Student: The target is the pilus assembly protein PilZ from Nitrobacteraceae, possibly just one domain of it. The site spans several strands and adjoining loops.

Target sequence: MEDKREHERRRVLKGGKIVFNGGRSAIDCTIRNLSAGGATLQVESPLGIPDTFELVVHPDNIIKSCRMAWKKENLIGVAFQKTS

Starting minibinder: GPPVSPEDVMQIIIDNDNAGLISADQADDYRETVADISPEDYEFVSFAAGGAARRRRRRKARREKYKGLSKKERQRLLRELLRELEAIAAAAA

The predicted pose of the binder on its target:
């Protein structure tokens, strides 16, 4: 019996850092979902994280300027700033 | 099909707004709609300048509309919203 299932893309968990306060503050996070326009981040605690920050995406250390869009418990949704 | 994650719907809303396919007011309204369908303790940072009173009235209406829906009915609504948002993105491609 031949198996011809279509492989769906799955959520890729990546490591990241939330960086703010002029680079003086950093919080580790897990990137649960990453798209061209935004991401879902998991943190130990969202307390003290400002509405804007930079996200460093591991392992490539790509930097994304972020605006917080929503939060729930230890999850944060962000929108990436548009380049113009 | 698999259950729809409210967070995945939130992300496509963000993507559509970032791509200019929906307005900031529409993005705020869509995100609030997801939260009203799947009632969890979301906190939102508004993208739109102003309009908070209008959005509050729309939320009140949606909460009444969704009152008493089962988990299965709420999943159907999330799936329909996801399809709407995916169609917006596909039409722009």
């Amino acid at each position: 019996m031949e198996d011809k299932r279509e492989h769906e893309r799955r959520r890729v968990l990546k490591g990241g850092k939330i960086v703010f306060n002029g680079g003086r503050s950093a919080i580790d996070c897990t990137i649960r979902n990453l798209s061209a326009g935004g991401a879902t981040l998991q943190v130990e605690s969202p307390l003290g994280i400002p509405d804007t920050f930079e996200l460093v995406v591991h392992p490539d250390n790509i930097i994304k300027s972020c605006r917080m869009a929503w939060k729930k418990e230890n999850l944060i949704g962000v929108a990436f700033q548009k380049t113009s | 099909g698999p259950p729809v994650s409210p967070e995945d719907v939130m992300q496509i809303i963000i993507d559509n707004d970032n791509a200019g396919l929906i307005s900031a007011d529409q993005a705020d309204d869509y995100r609030e709609t997801v939260a009203d369908i799947s009632p969890e303790d979301y906190e939102f940072v508004s993208f739109a300048a102003g309009g908070a009173a209008r959005r509050r009235r729309r939320r009140k209406a949606r909460r009444e509309k969704y009152k008493g829906l089962s988990k299965k009915e709420r999943q159907r609504l999330l799936r329909e919203l996801l399809r709407e948002l995916e169609a917006i993105a596909a039409a722009a491609a």

Tutor: All structures and binding outcomes here are computed, not measured. Each variant is compared with the parent sequence, the best design so far. Changes are in the binder, and the partners we name are the target's.

Student: In the first helix, Asp8 hydrogen-bonds to Asn33, and Ile14 rests against Ala69, Val78 and Ala79. True or false: p.Asp8Asn with p.Ile14Gln hardly alters predicted binding.

Tutor: False; it deteriorates sharply, leaving no reliable pose. Polar glutamine may suit that hydrophobic patch poorly, though neither change is tested alone.

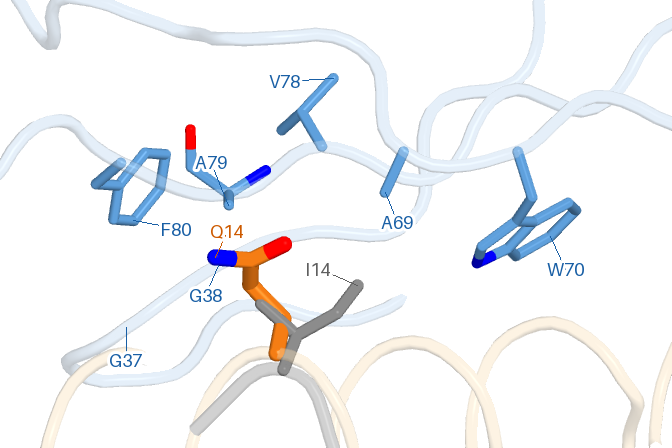
The p.Ile14Gln change, overlaid on the parent's pose near Ala69, Val78 and Ala79, with the old side chain gray, the new orange and target residues blue. Only one of the repeated predictions is pictured each time, with dashes for its possible hydrogen bonds; the description keeps to bonds found in a majority of the models.

Student: Met10 lies against Trp70. Would p.Met10Phe make predicted binding worse or better?

Tutor: Neither. Phenylalanine also meets Trp70, so either nonpolar side chain seems adequate.

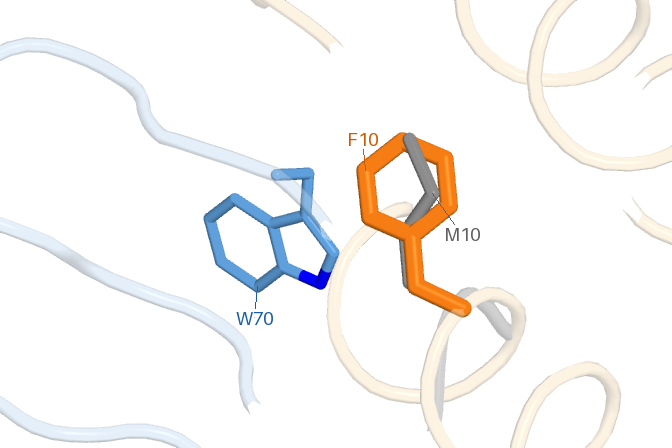
The p.Met10Phe change beside Trp70.

Student: Loop residue Tyr42 touches Trp70 and Lys72. Strand residue Glu43 meets Lys71 through packing, backbone pairing and a salt bridge. Is p.Tyr42Met with p.Glu43Trp beneficial?

Tutor: No, it is predicted to be detrimental. Packing and pairing persist, but the salt bridge goes and the binder's Asp8 and Gln11 lose hydrogen bonds. Either change could be responsible.

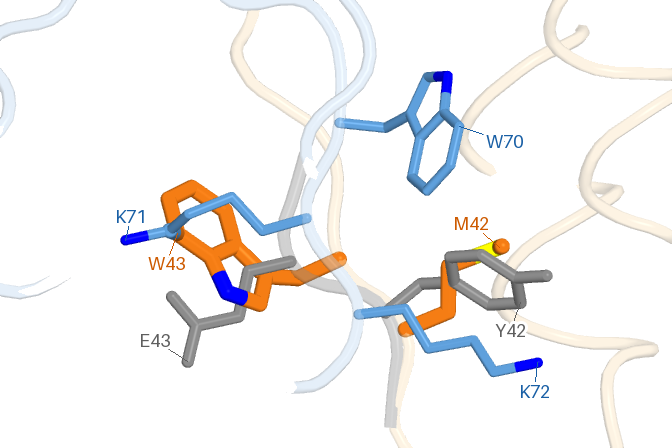
The p.Tyr42Met and p.Glu43Trp changes near Trp70, Lys71 and Lys72.

Student: Gln11, in the first helix, packs against Asn33, Ser35 and Ala39 and hydrogen-bonds to Ser35, Gly38 and Thr40. Could you say whether p.Gln11Ser is favourable?

Tutor: Unfavourable, the model predicts. Serine only grazes Asn33 and Thr40, probably being too short to cover this surface.

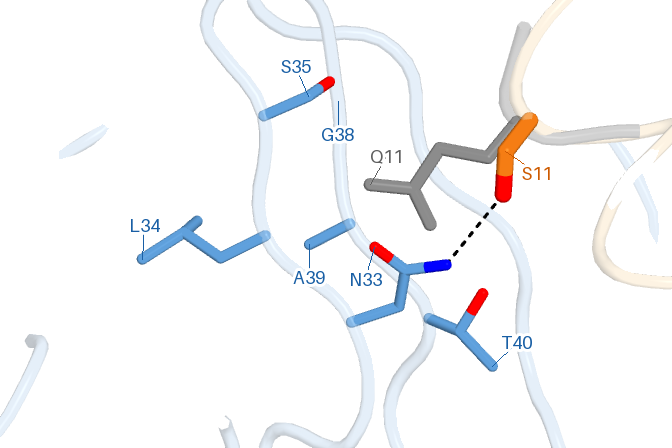
The p.Gln11Ser change near Asn33, Ser35 and Thr40.

Student: One turn along, Asp15 hydrogen-bonds to Ser35 and the backbone of Gly37 and Gly38. Would p.Asp15Asn bind better or worse?

Tutor: Worse, by prediction. Only the Ser35 bond survives. A carboxylate likely accepts hydrogen bonds from those backbone amides better than asparagine can.

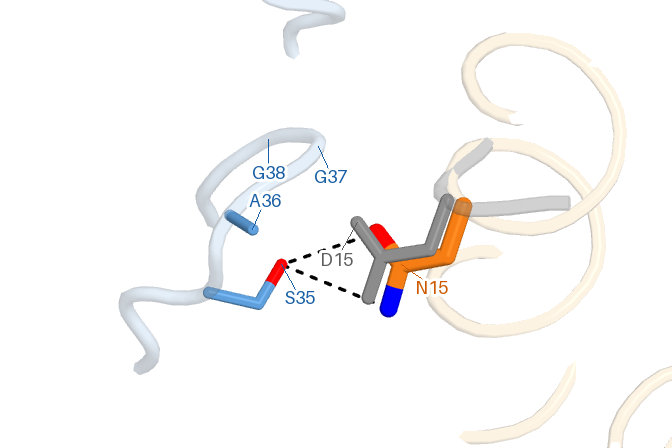
The p.Asp15Asn change near Ser35, Gly37 and Gly38.

Student: Take Asp15 again, plus Tyr42 on Trp70 and Lys72. True or false: p.Asp15Met with p.Tyr42Asn makes little difference.

Tutor: False; predicted binding falls steeply, with no dependable pose. Methionine cannot replace aspartate's hydrogen bonds and asparagine lacks tyrosine's ring, so both may contribute.

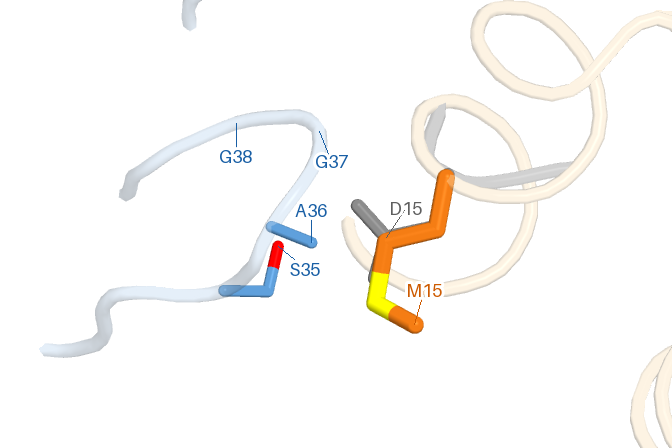
The p.Asp15Met change, overlaid on the parent's pose near Ser35, Gly37 and Gly38.

Student: Helical Glu7 touches Trp70 and Leu75 and forms a salt bridge with Lys72, while Ile14 covers its hydrophobic patch. Would p.Glu7Leu with p.Ile14Lys hurt or help?

Tutor: It is expected to hurt greatly, and no convincing pose emerges. Burying lysine's charge is a plausible cause.

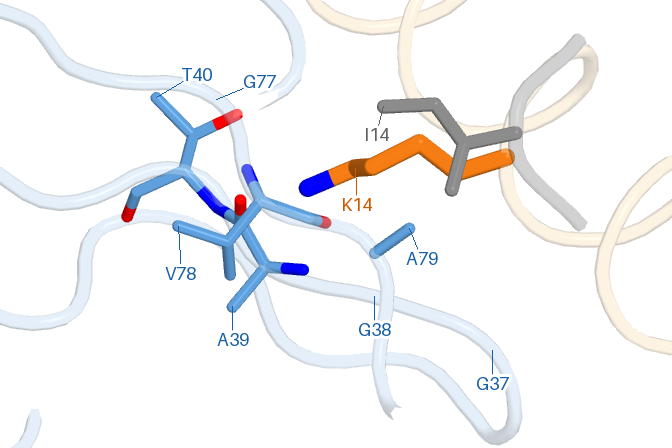
The p.Ile14Lys change, overlaid on the parent's pose near Val78 and Ala79.

Student: Gln11 has its hydrogen-bond network, and strand residue Phe44 leans on Trp70. Can p.Gln11Met with p.Phe44Leu be considered beneficial?

Tutor: Yes, predicted binding improves, and both enter the parent sequence. Met11 packs against Asn33, Ser35, Gly38 and Ala39, while Leu44 just brushes Ala69 and Trp70. Reach may matter more than hydrogen bonding at position 11, though the credit cannot be divided.

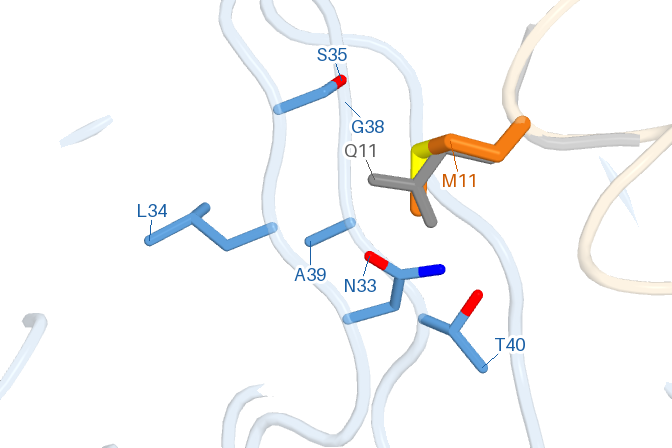
The p.Gln11Met change near Asn33, Ser35, Gly38 and Ala39.

Student: Tyr42 contacts Trp70 and Lys72, and loop residue Phe47 contacts Arg67 and Ala69. Is p.Tyr42Asp with p.Phe47Met favourable?

Tutor: No, it is computed to be unfavourable. Asp42 gains a salt bridge with Lys72 but leaves Trp70, and Met47 lies along Met68 to Lys71. The binder shifts and its Met11 loses Asn33 and Ser35, perhaps outweighing those gains.

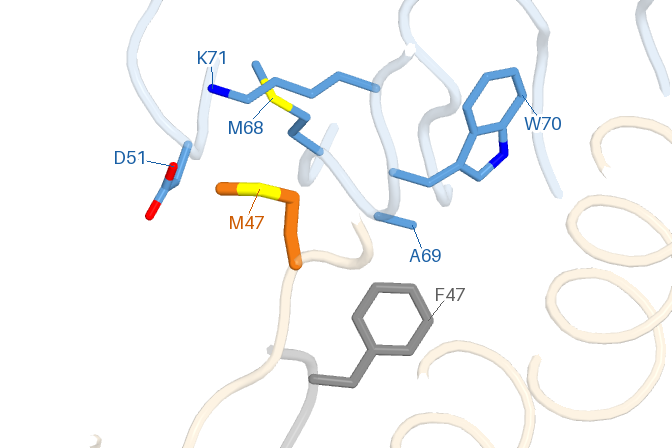
The p.Phe47Met change near Met68 to Lys71, with the old binder overlaid on the new pose.

Student: Pro2, in a loop, has no steady partner, and Met10 touches Trp70. Would p.Pro2Asp with p.Met10Tyr bind better or worse?

Tutor: About the same, in the model. Asp2 also lacks a lasting contact, and Tyr10 keeps Trp70, again suggesting tolerance there.

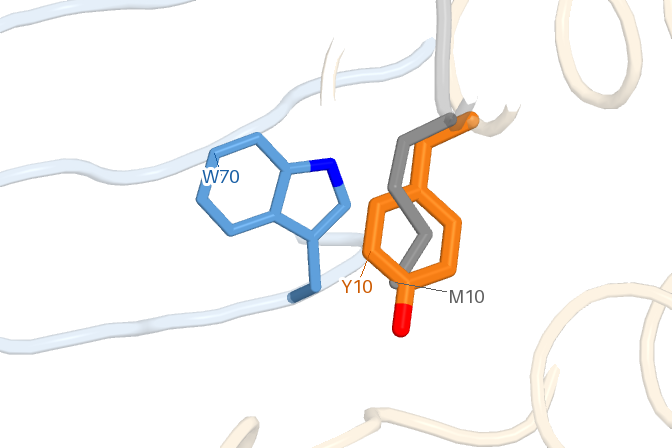
The p.Met10Tyr change beside Trp70.

Student: Asn18, in the first helix, touches Gly37, and its backbone hydrogen-bonds to Lys82. True or false: p.Asn18Ala leaves binding much as it is.

Tutor: False; predicted binding improves, so Ala18 joins the parent sequence. The backbone bond stays and the Gly37 packing fades. Contacts don't explain the gain, but alanine is small and favours helices.

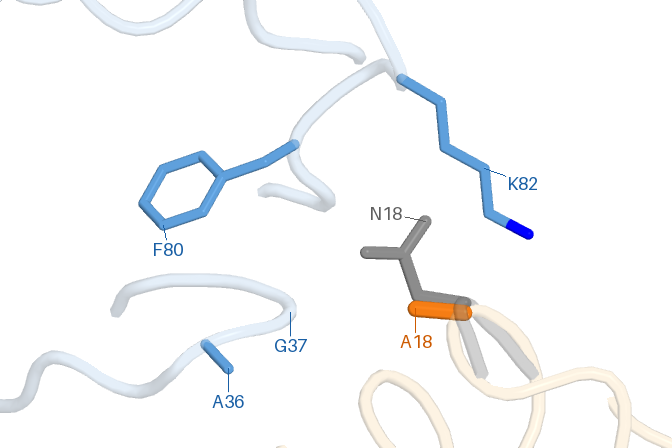
The p.Asn18Ala change near Gly37 and Lys82.

Student: Asp15 now bonds to Ser35 and Gly37, and Glu43 still engages Lys71. Would p.Asp15Glu with p.Glu43Arg make things worse or better?

Tutor: Much worse, by prediction, with no trustworthy pose. Glutamate may overshoot the loop, and arginine may repel Lys71.

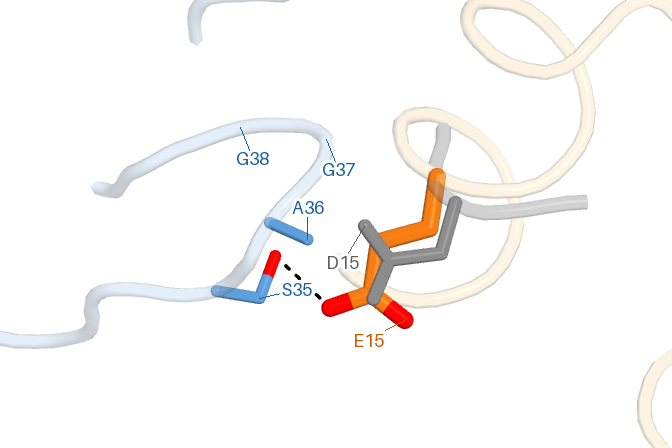
The p.Asp15Glu change near Ser35 and Gly37.

Student: Glu7, beside Trp70 and Leu75, forms a salt bridge with Lys72, as does loop residue Glu40, which also lies near Glu73. Is p.Glu7Leu with p.Glu40Gln beneficial?

Tutor: No, it is predicted to be inconsequential. Packing remains while both bridges vanish, perhaps offset by less repulsion from Glu73. This points to Lys14 as the likelier problem in the earlier Leu7 variant.

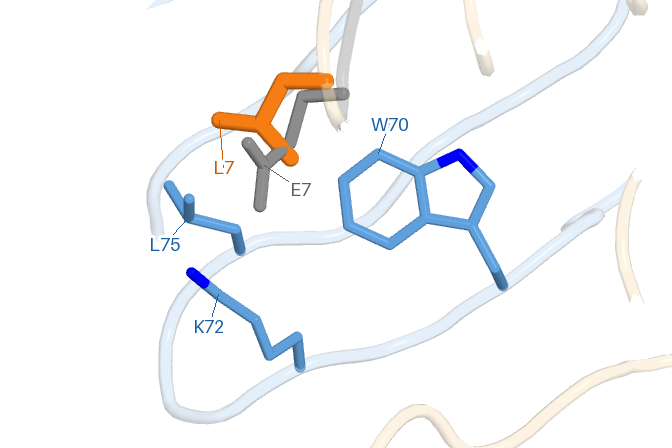
The p.Glu7Leu change near Trp70, Lys72 and Leu75.

Student: Arg31, in the second helix, hydrogen-bonds to Ala69's backbone, and Glu43 retains its Lys71 contacts. Could you say whether p.Arg31Met with p.Glu43Tyr is favourable?

Tutor: Yes, favourable in the model, and both are carried forward. Met31 packs on Trp70, and Tyr43 keeps the packing and backbone pairing with Lys71. Nonpolar contact may compensate for the lost polar bonds, though neither change is isolated.

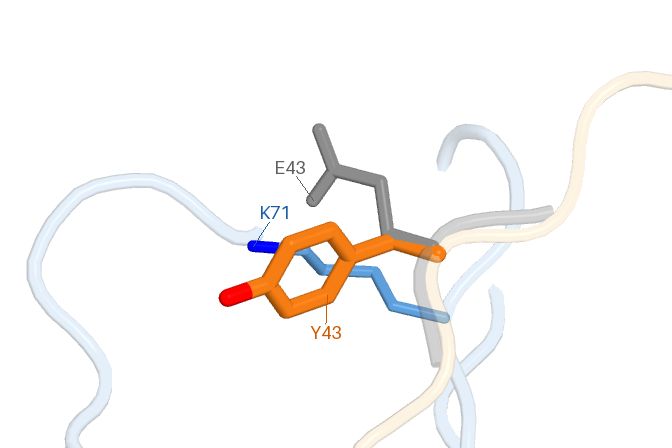
The p.Glu43Tyr change beside Lys71.

Student: Glu7 contacts Trp70 and Lys72, while Ala18 skims Gly37 and Lys82. Would p.Glu7Asn with p.Ala18Val bind better or worse?

Tutor: Predicted binding is worse. Asn7 keeps Trp70 and trades the salt bridge for a hydrogen bond, while Val18 presses on Gly37. Branched valine might crowd the loop or weaken the helix, but Asn7 could contribute too.

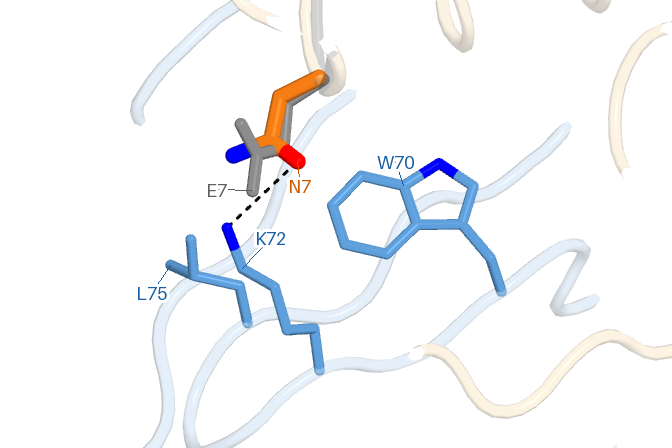
The p.Glu7Asn change near Trp70 and Lys72.

Student: Tyr42 still sits against Trp70 and Lys72. True or false: p.Tyr42Leu alone changes little.

Tutor: False; predicted binding deteriorates greatly. Leucine touches both, but the binder's Glu40 loses Lys72 and its Ile14 loses Ala69. Tyrosine's shape may hold the surrounding interface in place.

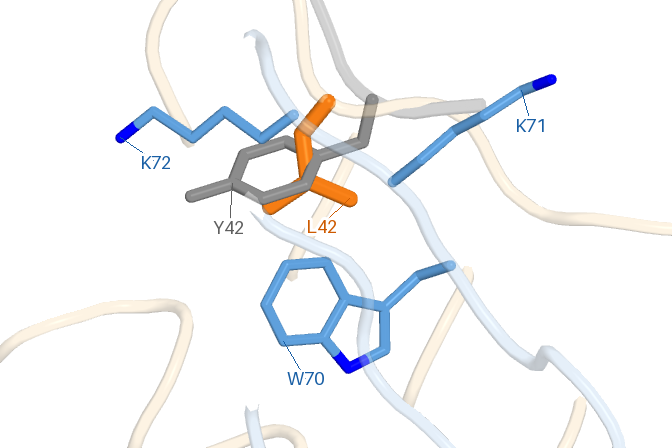
The p.Tyr42Leu change near Trp70 and Lys72.

Student: Ile14 now touches Ala69 and Ala79, and Tyr42 has the same partners. Would p.Ile14Met with p.Tyr42Phe worsen or improve binding?

Tutor: Worsen it, the model predicts. Met14 exchanges Ala69 for Val78, and Phe42 keeps both partners. Isoleucine's branching or tyrosine's hydroxyl may matter.

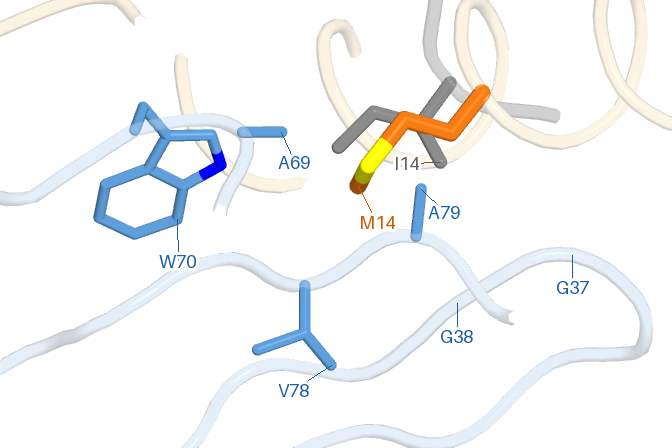
The p.Ile14Met change near Ala69, Val78 and Ala79.

Student: Which design is best overall?

Tutor: The one carrying p.Gln11Met, p.Asn18Ala, p.Arg31Met, p.Glu43Tyr and p.Phe44Leu. It is predicted to bind far better than the start, with a confidently modelled interface.

Final sequence: GPPVSPEDVMMIIIDNDAAGLISADQADDYMETVADISPEDYYLVSFAAGGAARRRRRRKARREKYKGLSKKERQRLLRELLRELEAIAAAAA

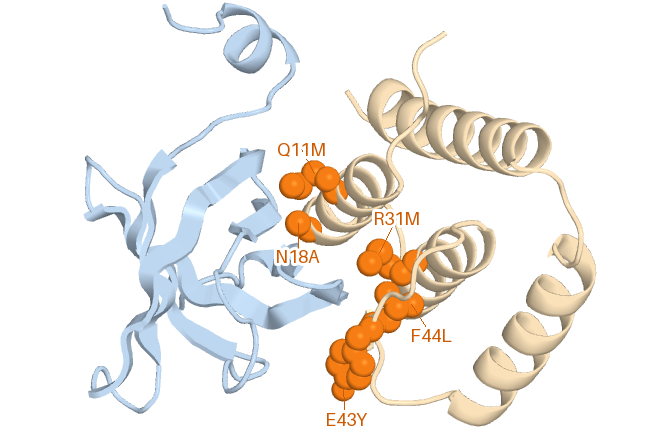
The final complex, with the target pale blue, the binder pale orange and changed side chains as orange spheres.

Student: What does this target want from a binder?

Tutor: On the binder's first helix, the predictions favour a long side chain such as methionine at 11, isoleucine at 14 against the hydrophobic patch, aspartate at 15 for the target's Ser35 and Gly37, and alanine at 18. They favour surrounding the target's Trp70 with Met31, Tyr42 and methionine or an aromatic at 10. Binder Tyr43 and Val45 pair backbones with target Lys71 and Ala69, while the salt bridges to Lys72 seem negotiable.

They disfavour serine at 11, asparagine at 15 and leucine at 42. On the weaker evidence of paired changes, they also argue against polar or charged residues at 14 and other replacements of Asp15 or Tyr42.